# Point mutations in a minibinder against a Saprospirales DUF1566 domain-containing protein

Target sequence, from a DUF1566 domain-containing protein of Saprospirales: MKKAALLSFIMSLMAIGLGAQNVEVEGKTKITVMDTVTDVSANVVRQSDGTLAVRQYKICDMAQGGIVFYVDESGEHGLAADTANLSTSIRWYGGTFGNTQAKGDGPFAGEMNTAIIISSQVAIGDDGNTYASRLCAELQKGGYGDWYLPSKEELNLMYTNLHLASLGGFAGESYWSSTEGTSGGTAWAHNFEHGGQNTLDADDNYHVRAVRAF

Starting sequence of the 69-residue minibinder: MKLEDFLKYLKKYFFYKRILRIYKEVVKEEKSPNIKKQMQNYLKGYIEFIEKYKKFLEKGAKELEKQLN

Folding the sequences together gives this model.
């Protein structure tokens, strides 16, 4: 049963599809005994009377694995940038040009774009070397594995809300977005020195900053 | 193959499966018929890649089982 049972268990994990369950509670939930931790990023808090509440976030908070640069209307969800550049020089494409249709722009769009780029690049036969979106999606940092390459607008929000406030440790360089360009073989990038956005050749190398949605 | 290498490949398999879940939703929600057809072709190719990768891992797991027994 020993090591062979472990391998059998691993093979079973490859076959498992798990359905999510939801639990809804109307009203307040009270927790009378709770462990204390200091290294979690959860947005649910226990108040002094034992009831649970939802933490709200602000732009520039150090939270959720990085620095917050976008918060939705509720204050409960948003986007966080990694505190370091993931690369200073990496290509956008996977070695074979092709339209990916990763055209999403706006908050939260980069996650879908990142998946589109990776799936299309694998399908057309990438060259096995990494690239901007793949590097972000494979990142494991801060206890998170759901990092992605920011969309064109997500980069603009980081520039405006973080870089211009001298936060986030960005370089004055061009950063790749996950938004595919309007011309074949190009993708959108954001110049963090001067603030402009342009399409650039997908086989050129630029900076990458990973982000995640919370 | 070595156990260390097998575990690295297994991690990549779960990575590919995570991306597949997202891409299936993207393809499902695409409204343009021409773009959707292109994405469906990519999805088919991506699924075929994952199935080949899964078989590679199954073979590697059987090889490791022999080495450990």
């Amino acid at each position: 049963m020993k090591k062979a049972a472990l391998l059998s268990f691993i093979m079973s994990l490859m076959a498992i599809g798990l359905g999510a369950q939801n639990v809804e509670v109307e009203g307040k939930t009270k927790i009378t005994v709770m462990d204390t931790v200091t290294d979690v990023s959860a947005n649910v808090v226990r108040q002094s009377d034992g009831t649970l509440a939802v933490r709200q976030y602000k732009i520039c908070d150090m939270a959720q694995g990085g620095i917050v640069f976008y918060v939705d209307e509720s204050g409960e969800h948003g986007l966080a940038a990694d505190t370091a550049n993931l690369s200073t020089s990496i290509r956008w494409y996977g070695g074979t040009f092709g339209n990916t249709q990763a055209k999403g722009d706006g908050p939260f769009a980069g996650e879908m774009n990142t998946a589109i780029i990776i799936s299309s690049q694998v399908a057309i036969g990438d060259d096995g070397n990494t690239y901007a979106s793949r590097l972000c999606a494979e990142l494991q940092k801060g206890g998170y594995g759901d990092w992605y390459l920011p969309s064109k607008e997500e980069l603009n929000l980081m520039y405006t809300n973080l870089h211009l406030a001298s936060l986030g440790g960005f370089a004055g360089e061009s950063y790749w977005s996950s938004t595919e360009g309007t011309s074949g073989g190009t993708a959108w990038a954001h110049n963090f020195e001067h603030g402009g956005q342009n399409t650039l050749d997908a086989d050129d190398n630029y900076h990458v900053r990973a982000v995640r949605a919370f | 193959m070595k156990l260390e290498d097998f575990l690295k490949y297994l991690k990549k398999y779960f990575f590919y499966k995570r991306i597949l879940r997202i891409y299936k939703e993207v393809v499902k929600e695409e409204k343009s018929p021409n773009i959707k057809k292109q994405m469906q072709n990519y999805l088919k190719g991506y699924i075929e890649f994952i199935e080949k990768y899964k078989k590679f891992l199954e073979k590697g797991a059987k090889e490791l089982e022999k080495q450990l027994n």

The site centred on a largely nonpolar helical surface of the target, formed by Met112, Ala115, Ile116, Ile118, Ser119, Ser120, Val122, Ala123 and Ile124. Two more polar regions completed it. One was the loop from Asn99 to Gln101, and the other combined helical Arg134, Ala137 and Glu138 with loop residues Gly145 and Asp146. Two binder helices shared the central surface, with helix 1 also reaching the region around target Arg134 and helix 2 reaching the Asn99 loop.

Each step made one binder mutation in the best design so far and was compared with that design. All structures and binding changes were computed, and none was confirmed experimentally.

## Step 1: Tyr23→Phe

With Tyr23→Phe, predicted binding came out stronger than for the starting design. Both rings rested against target Ile116 and Ser119 from helix 1. The tyrosine hydroxyl had no hydrogen-bond partner on the target, so its removal may have lowered the cost of burying the ring. Elsewhere, binder Gln38 gained a hydrogen bond to the backbone of target Asn99 and packing against Gln101, while binder Tyr42 met target Thr100. The mutation was carried forward.

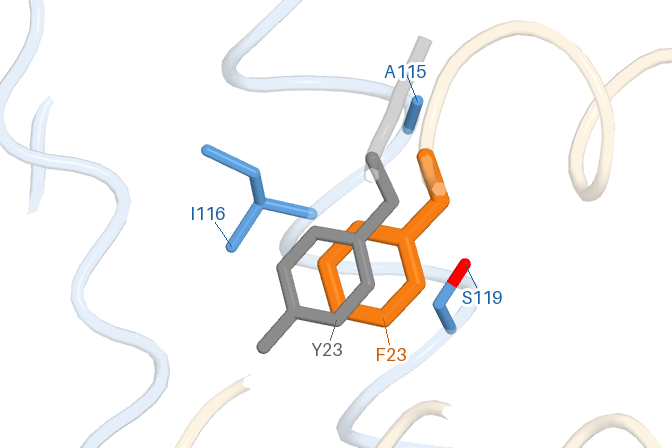
Tyr23→Phe beside target Ala115, Ile116 and Ser119, with the old side chain in gray, the new one in orange and target residues in blue. In every panel, a dashed line is a polar contact in that particular model; the text goes by what most predictions agree on, which may be fewer bonds.

## Step 2: Met39→Trp

The binder carrying Met39→Trp was predicted to hold the target more tightly. On helix 2, methionine had contacted only target Ile116. Tryptophan kept that contact, lay against Gln101 and hydrogen-bonded to the Thr100 backbone. Its broad ring and NH donor probably suited a position between a nonpolar helix and a polar loop. The packing that binder Gln38 and Tyr42 had just gained was lost, but the double mutant became the best design so far.

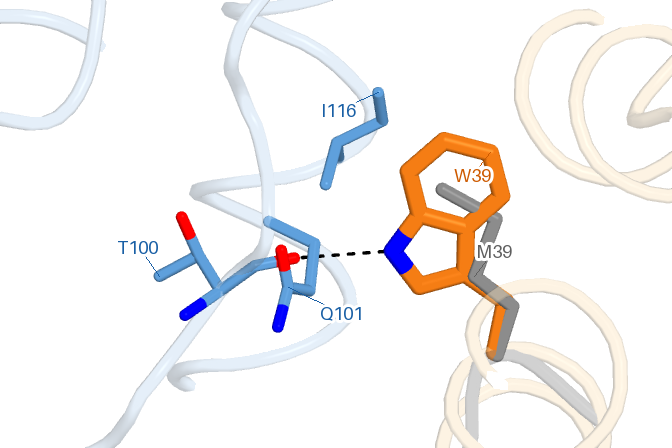
Met39→Trp with target Thr100, Gln101 and Ile116.

## Step 3: Ile22→Val

Following Ile22→Val, the modelled complex showed essentially unchanged binding. Valine, one carbon smaller, still reached target Ala115 from helix 1, although binder Ile35 lost its contact with target Gln101. Either branched side chain appeared sufficient to cover the small alanine. Ile22 was retained.

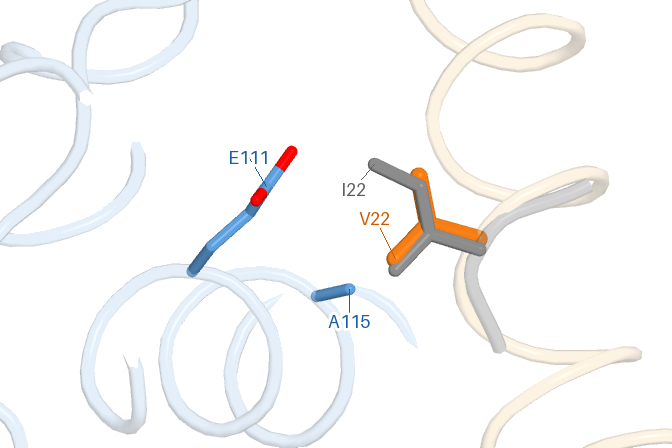
Ile22→Val near target Glu111 and Ala115.

## Step 4: Gln38→Thr

In the prediction, Gln38→Thr seemed neutral for binding. The helix 2 glutamine had hydrogen-bonded to target Gln101 and the Asn99 backbone, whereas the shorter threonine only grazed them. Binder Tyr42 regained contact with target Thr100. Hydrogen bonds that compete with water often contribute little net stability, which may explain the tolerance. The mutation was not adopted.

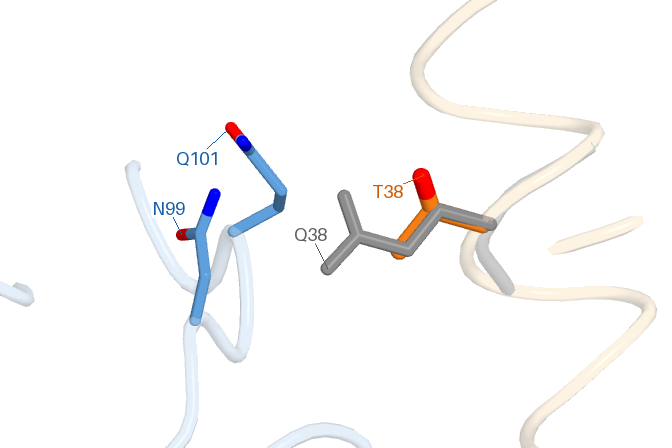
Gln38→Thr with target Asn99 and Gln101, the previous binder superimposed on the new pose.

## Step 5: Arg18→Ala

The effect of Arg18→Ala was that predicted binding fell sharply. From helix 1, arginine had hydrogen-bonded to the backbone of target Ala137 and Gly145. The alanine variant could not be placed reliably on the target, so its contacts were unknown. A methyl group cannot donate hydrogen bonds to backbone carbonyls, and the loss suggested that the arginine had served as an anchor. Arg18 was kept.

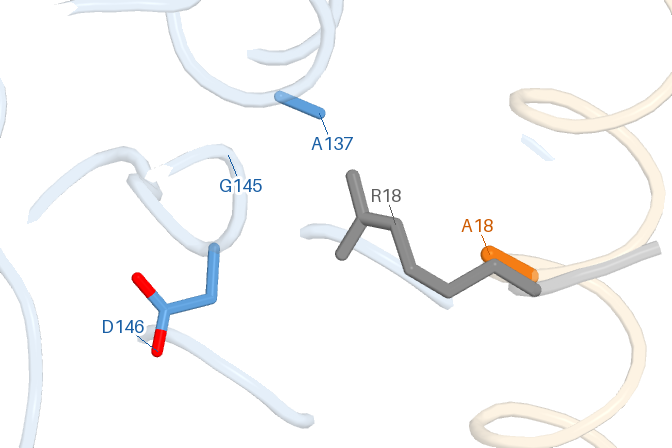
Arg18→Ala overlaid on the earlier design's pose, with target Ala137, Gly145 and Asp146.

## Step 6: Gln38→Val

With Gln38→Val, computed binding came out about equal to that of the best design so far. Valine gave up the hydrogen bonds to target Asn99 and Gln101 and scarcely reached either residue, and binder Ile35 no longer lay against target Gln101. As with threonine, the result implied that these bonds were dispensable. Gln38 remained.

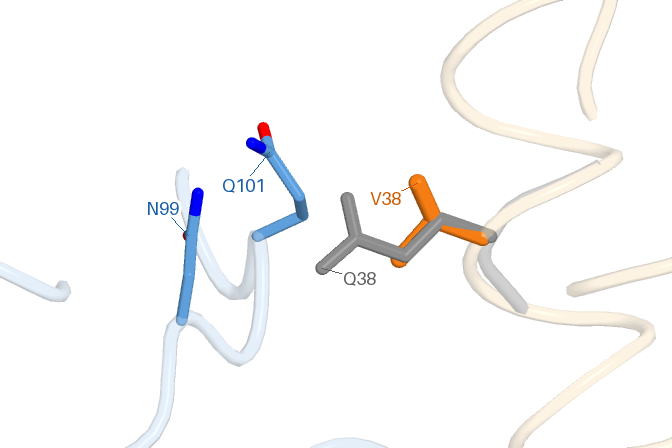
Gln38→Val beside target Asn99 and Gln101, with the previous binder aligned to the new pose.

## Step 7: Tyr16→His

The Tyr16→His variant was predicted to bind much like the best design so far. Tyrosine on helix 1 had both leaned on target Arg134 and hydrogen-bonded to it. Histidine made only glancing contact with Arg134 and Val122, so the tyrosine's specific interactions appeared unnecessary, at least with another aromatic ring in its place. The mutation was not carried forward.

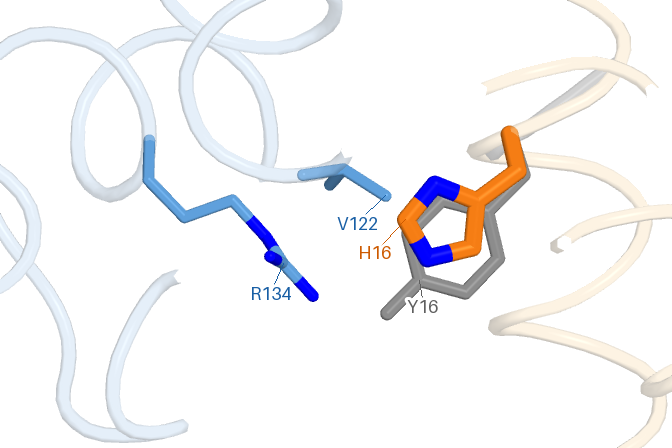
Tyr16→His with target Val122 and Arg134.

## Step 8: Arg18→Glu

Following Arg18→Glu, the complex showed severely impaired binding in the prediction. The hydrogen bonds to the backbone of target Ala137 and Gly145 disappeared, and glutamate found no stable partner. The binder shifted on the target, and its Tyr16 stopped packing against target Arg134. A carboxylate cannot donate to carbonyl oxygens, so this result, like that for alanine, pointed to a need for a long hydrogen-bond donor. The variant was discarded.

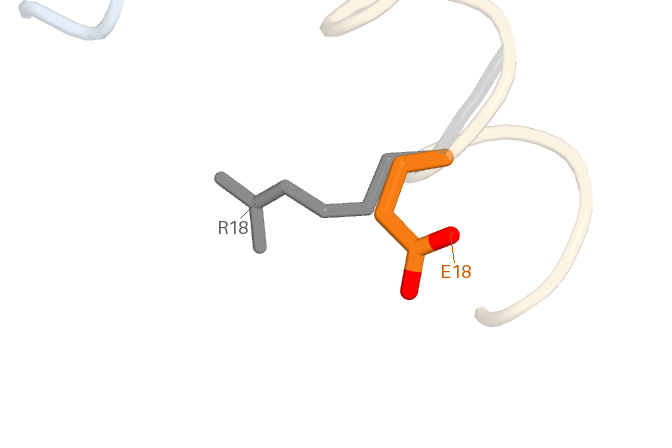
Arg18→Glu with the previous binder superimposed on the new pose and no target residue near enough to draw.

## Step 9: Gly45→Lys

As modelled, Gly45→Lys seemed to make little difference to binding. Glycine on helix 2 had hardly reached target Ala123. Lysine packed against it, and binder Gln38 gained packing against target Gln101. Lysine also generally favors helices more than glycine does, and the contacts did not explain why no benefit followed. Gly45 was retained.

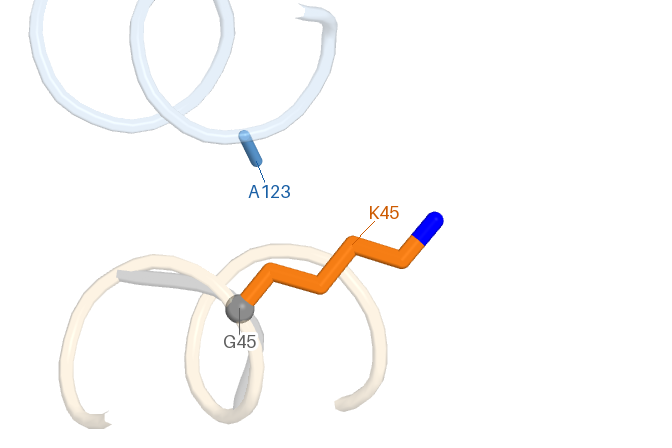
Gly45→Lys beside target Ala123, with the previous binder overlaid on the new pose.

## Step 10: Lys12→Tyr

The result of Lys12→Tyr was that predicted binding stayed about level. In the best design so far, this helix 1 lysine lay near the like charge of target Arg134 and lacked the salt bridge to target Glu138 seen in the starting design. Tyrosine removed the charge but only brushed those residues, suggesting that any repulsion had been minor. Lys12 stayed.

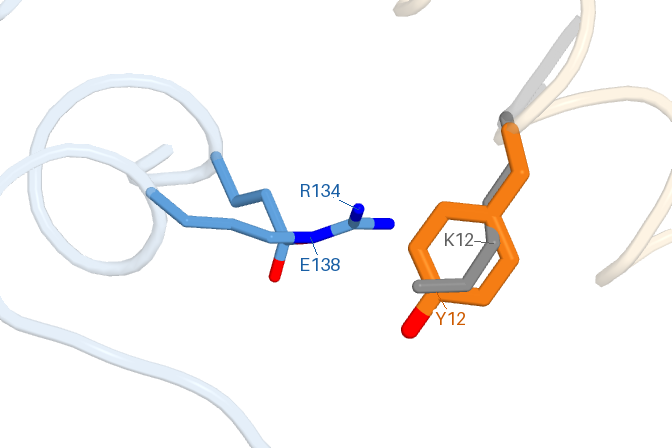
Lys12→Tyr near target Arg134 and Glu138.

## Step 11: Tyr16→Asp

With Tyr16→Asp, predicted binding came out far weaker. Aspartate might in principle have paired with target Arg134, the tyrosine's former partner, but no dependable binding geometry emerged. Because histidine had given up the same tyrosine contacts without penalty, their loss alone was an unlikely cause. A short, charged side chain near the nonpolar surface, or aspartate's poor helix propensity, was more plausible. Tyr16 was kept.

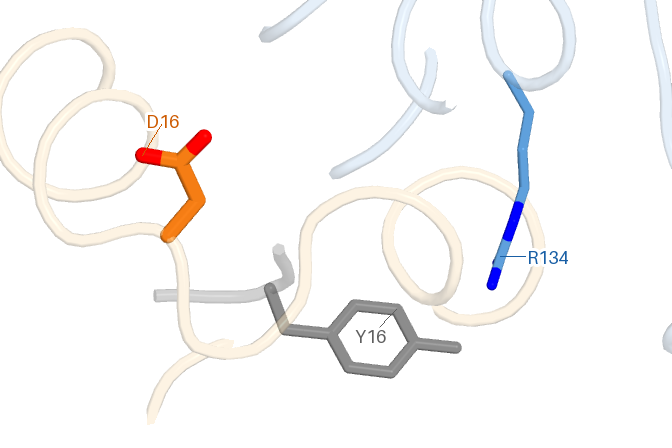
Tyr16→Asp placed on the earlier design's pose, beside target Arg134.

## Step 12: Tyr46→His

The binder bearing Tyr46→His was expected to bind about as tightly as the best design so far. Histidine preserved the packing of helix 2 against target Ser119 and Val122 and added a hydrogen bond to Ser119. Meanwhile, binder Tyr16 exchanged its packing against target Arg134 for Ile118 and Val122. The new bond may only have offset the smaller, more polar ring. The mutation was not adopted.

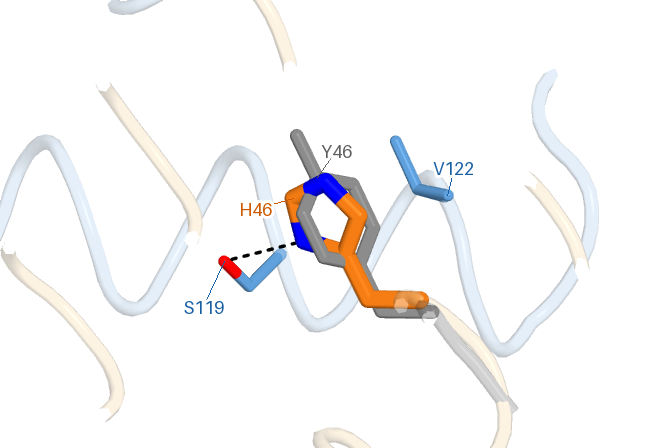
Tyr46→His with target Ser119 and Val122, the previous binder aligned to the new pose.

## Step 13: Ile35→Thr

Following Ile35→Thr, the complex showed no appreciable change in computed binding. Both side chains rested on target Gln101 from helix 2. Since that partner is a polar loop residue, the contact probably did not depend on a strongly hydrophobic side chain. Ile35 remained.

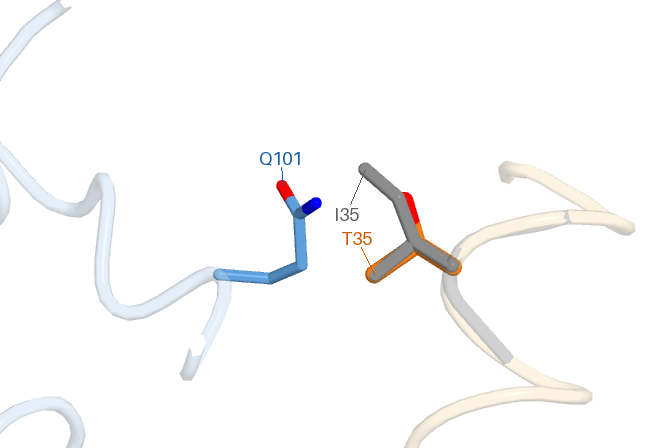
Ile35→Thr beside target Gln101, with the previous binder superimposed on the new pose.

## Step 14: Val26→Lys

In the prediction, Val26→Lys seemed to hurt binding badly. Like valine, lysine contacted target Met112 and Ile116 from helix 1, and binder Ile22 even gained contact with target Met112. Lost contacts therefore did not account for the decline. A likely cause was the cost of drawing a charged amine away from water against hydrophobic residues that could not compensate it. Val26 was retained.

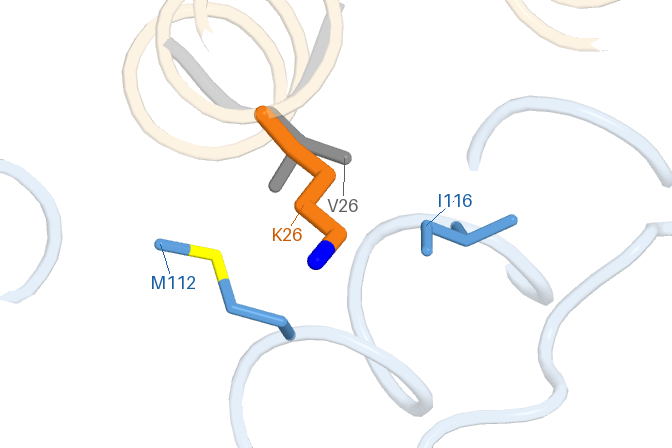
Val26→Lys with target Met112 and Ile116, the previous binder overlaid on the new pose.

## Step 15: Tyr46→Phe

The outcome of Tyr46→Phe was that modelled binding held roughly steady. Phenylalanine covered target Ser119 and Val122 as tyrosine had. Together with the histidine variant, this suggested that several aromatic rings served about equally well here. Removing a hydroxyl did not bring the gain seen at binder position 23, and Tyr46 stayed.

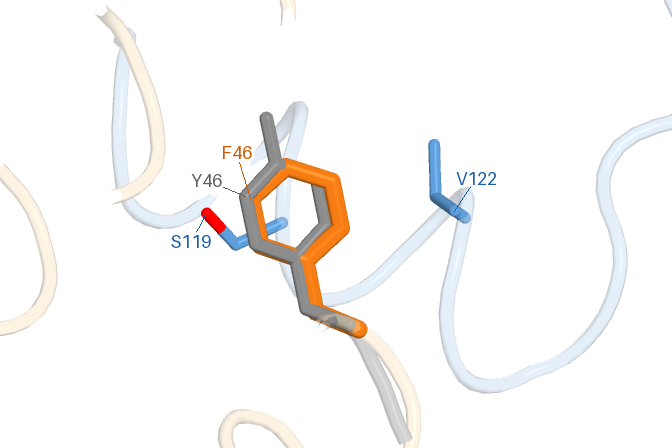
Tyr46→Phe beside target Ser119 and Val122.

## Step 16: Tyr42→Ser

With Tyr42→Ser, predicted binding came out close to that of the best design so far. This helix 2 tyrosine had hydrogen-bonded to the backbone of target Asn99 and lain across Ser120, Ala123 and Ile124. Serine merely skimmed target Ser119, Ser120 and Ala123. The contacts did not explain why so much could be removed at so little cost. The mutation was not carried forward.

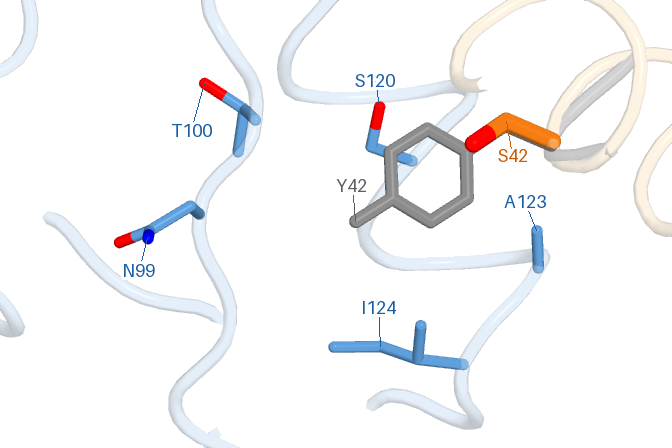
Tyr42→Ser with target Asn99, Thr100, Ser120, Ala123 and Ile124.

## Step 17: Lys12→Ile

The Lys12→Ile variant was computed to bind much as the best design so far did. Isoleucine eliminated the positive charge near target Arg134 but made only marginal contact with that residue. As with tyrosine, a neutral side chain brought no clear gain, consistent with a peripheral role for this position. Lys12 was kept.

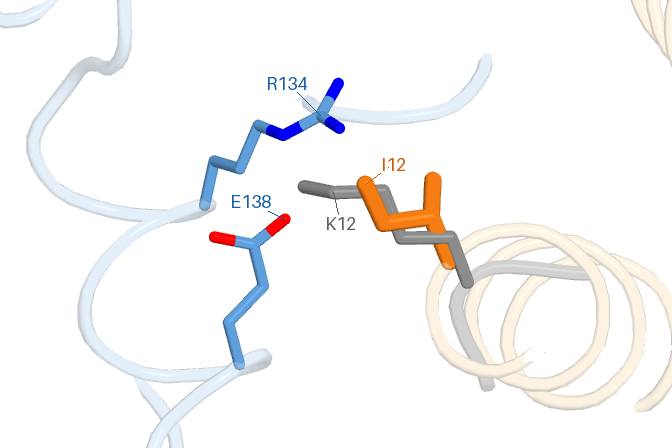
Lys12→Ile near target Arg134 and Glu138.

## Step 18: Trp39→Ile

Following Trp39→Ile, the modelled complex showed greatly impaired binding. Isoleucine still touched target Gln101 but lost both the hydrogen bond to the Thr100 backbone and the contact with Ile116. New packing of binder Gln38 against target Gln101 did not compensate. Neither isoleucine nor methionine had bridged the target's loop and helix, which suggested that tryptophan's advantage lay in engaging both. Trp39 was retained.

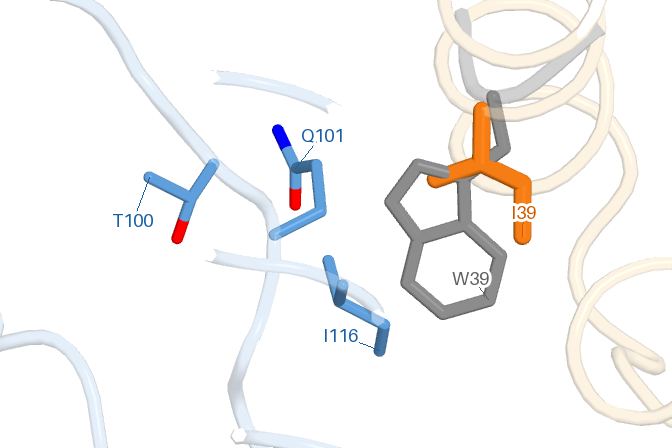
Trp39→Ile with target Thr100, Gln101 and Ile116.

## The design with Tyr23→Phe and Met39→Trp

The best design overall combined Tyr23→Phe and Met39→Trp. It was predicted to bind more strongly than the starting design, and its interface was modelled with confidence.

Final sequence: MKLEDFLKYLKKYFFYKRILRIFKEVVKEEKSPNIKKQWQNYLKGYIEFIEKYKKFLEKGAKELEKQLN

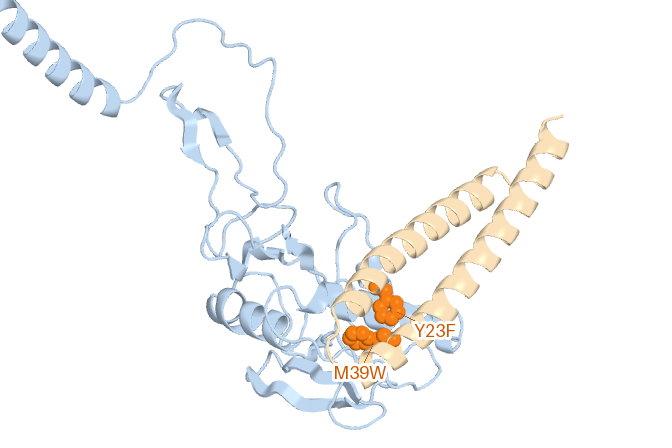
The final complex, with the target in pale blue, the binder in pale orange and the mutated side chains Phe23 and Trp39 as orange spheres.

## What the predictions favored

On binder helix 1, the predictions favored arginine at position 18, bonded to the backbone of target Ala137 and Gly145, and nonpolar side chains over the central surface. Phenylalanine was preferred to tyrosine at position 23, and valine was strongly preferred to lysine at 26. On helix 2, they favored tryptophan at 39, spanning target Thr100, Gln101 and Ile116. Binder positions 23, 26 and 39 all met target Ile116, marking it as a likely hydrophobic focus of the site.

Binder positions 12, 22, 35, 38, 42, 45 and 46 tolerated the replacements tried, so a contact gained or lost was not by itself a guide to predicted binding. Binder Phe15, Ile19 and Phe49 also contacted the target but were not varied. Position 16 accepted either tyrosine or histidine. The changes to avoid, according to the predictions, were aspartate at 16, alanine or glutamate in place of Arg18, lysine against the hydrophobic patch at 26, and a smaller side chain such as isoleucine or methionine in place of Trp39.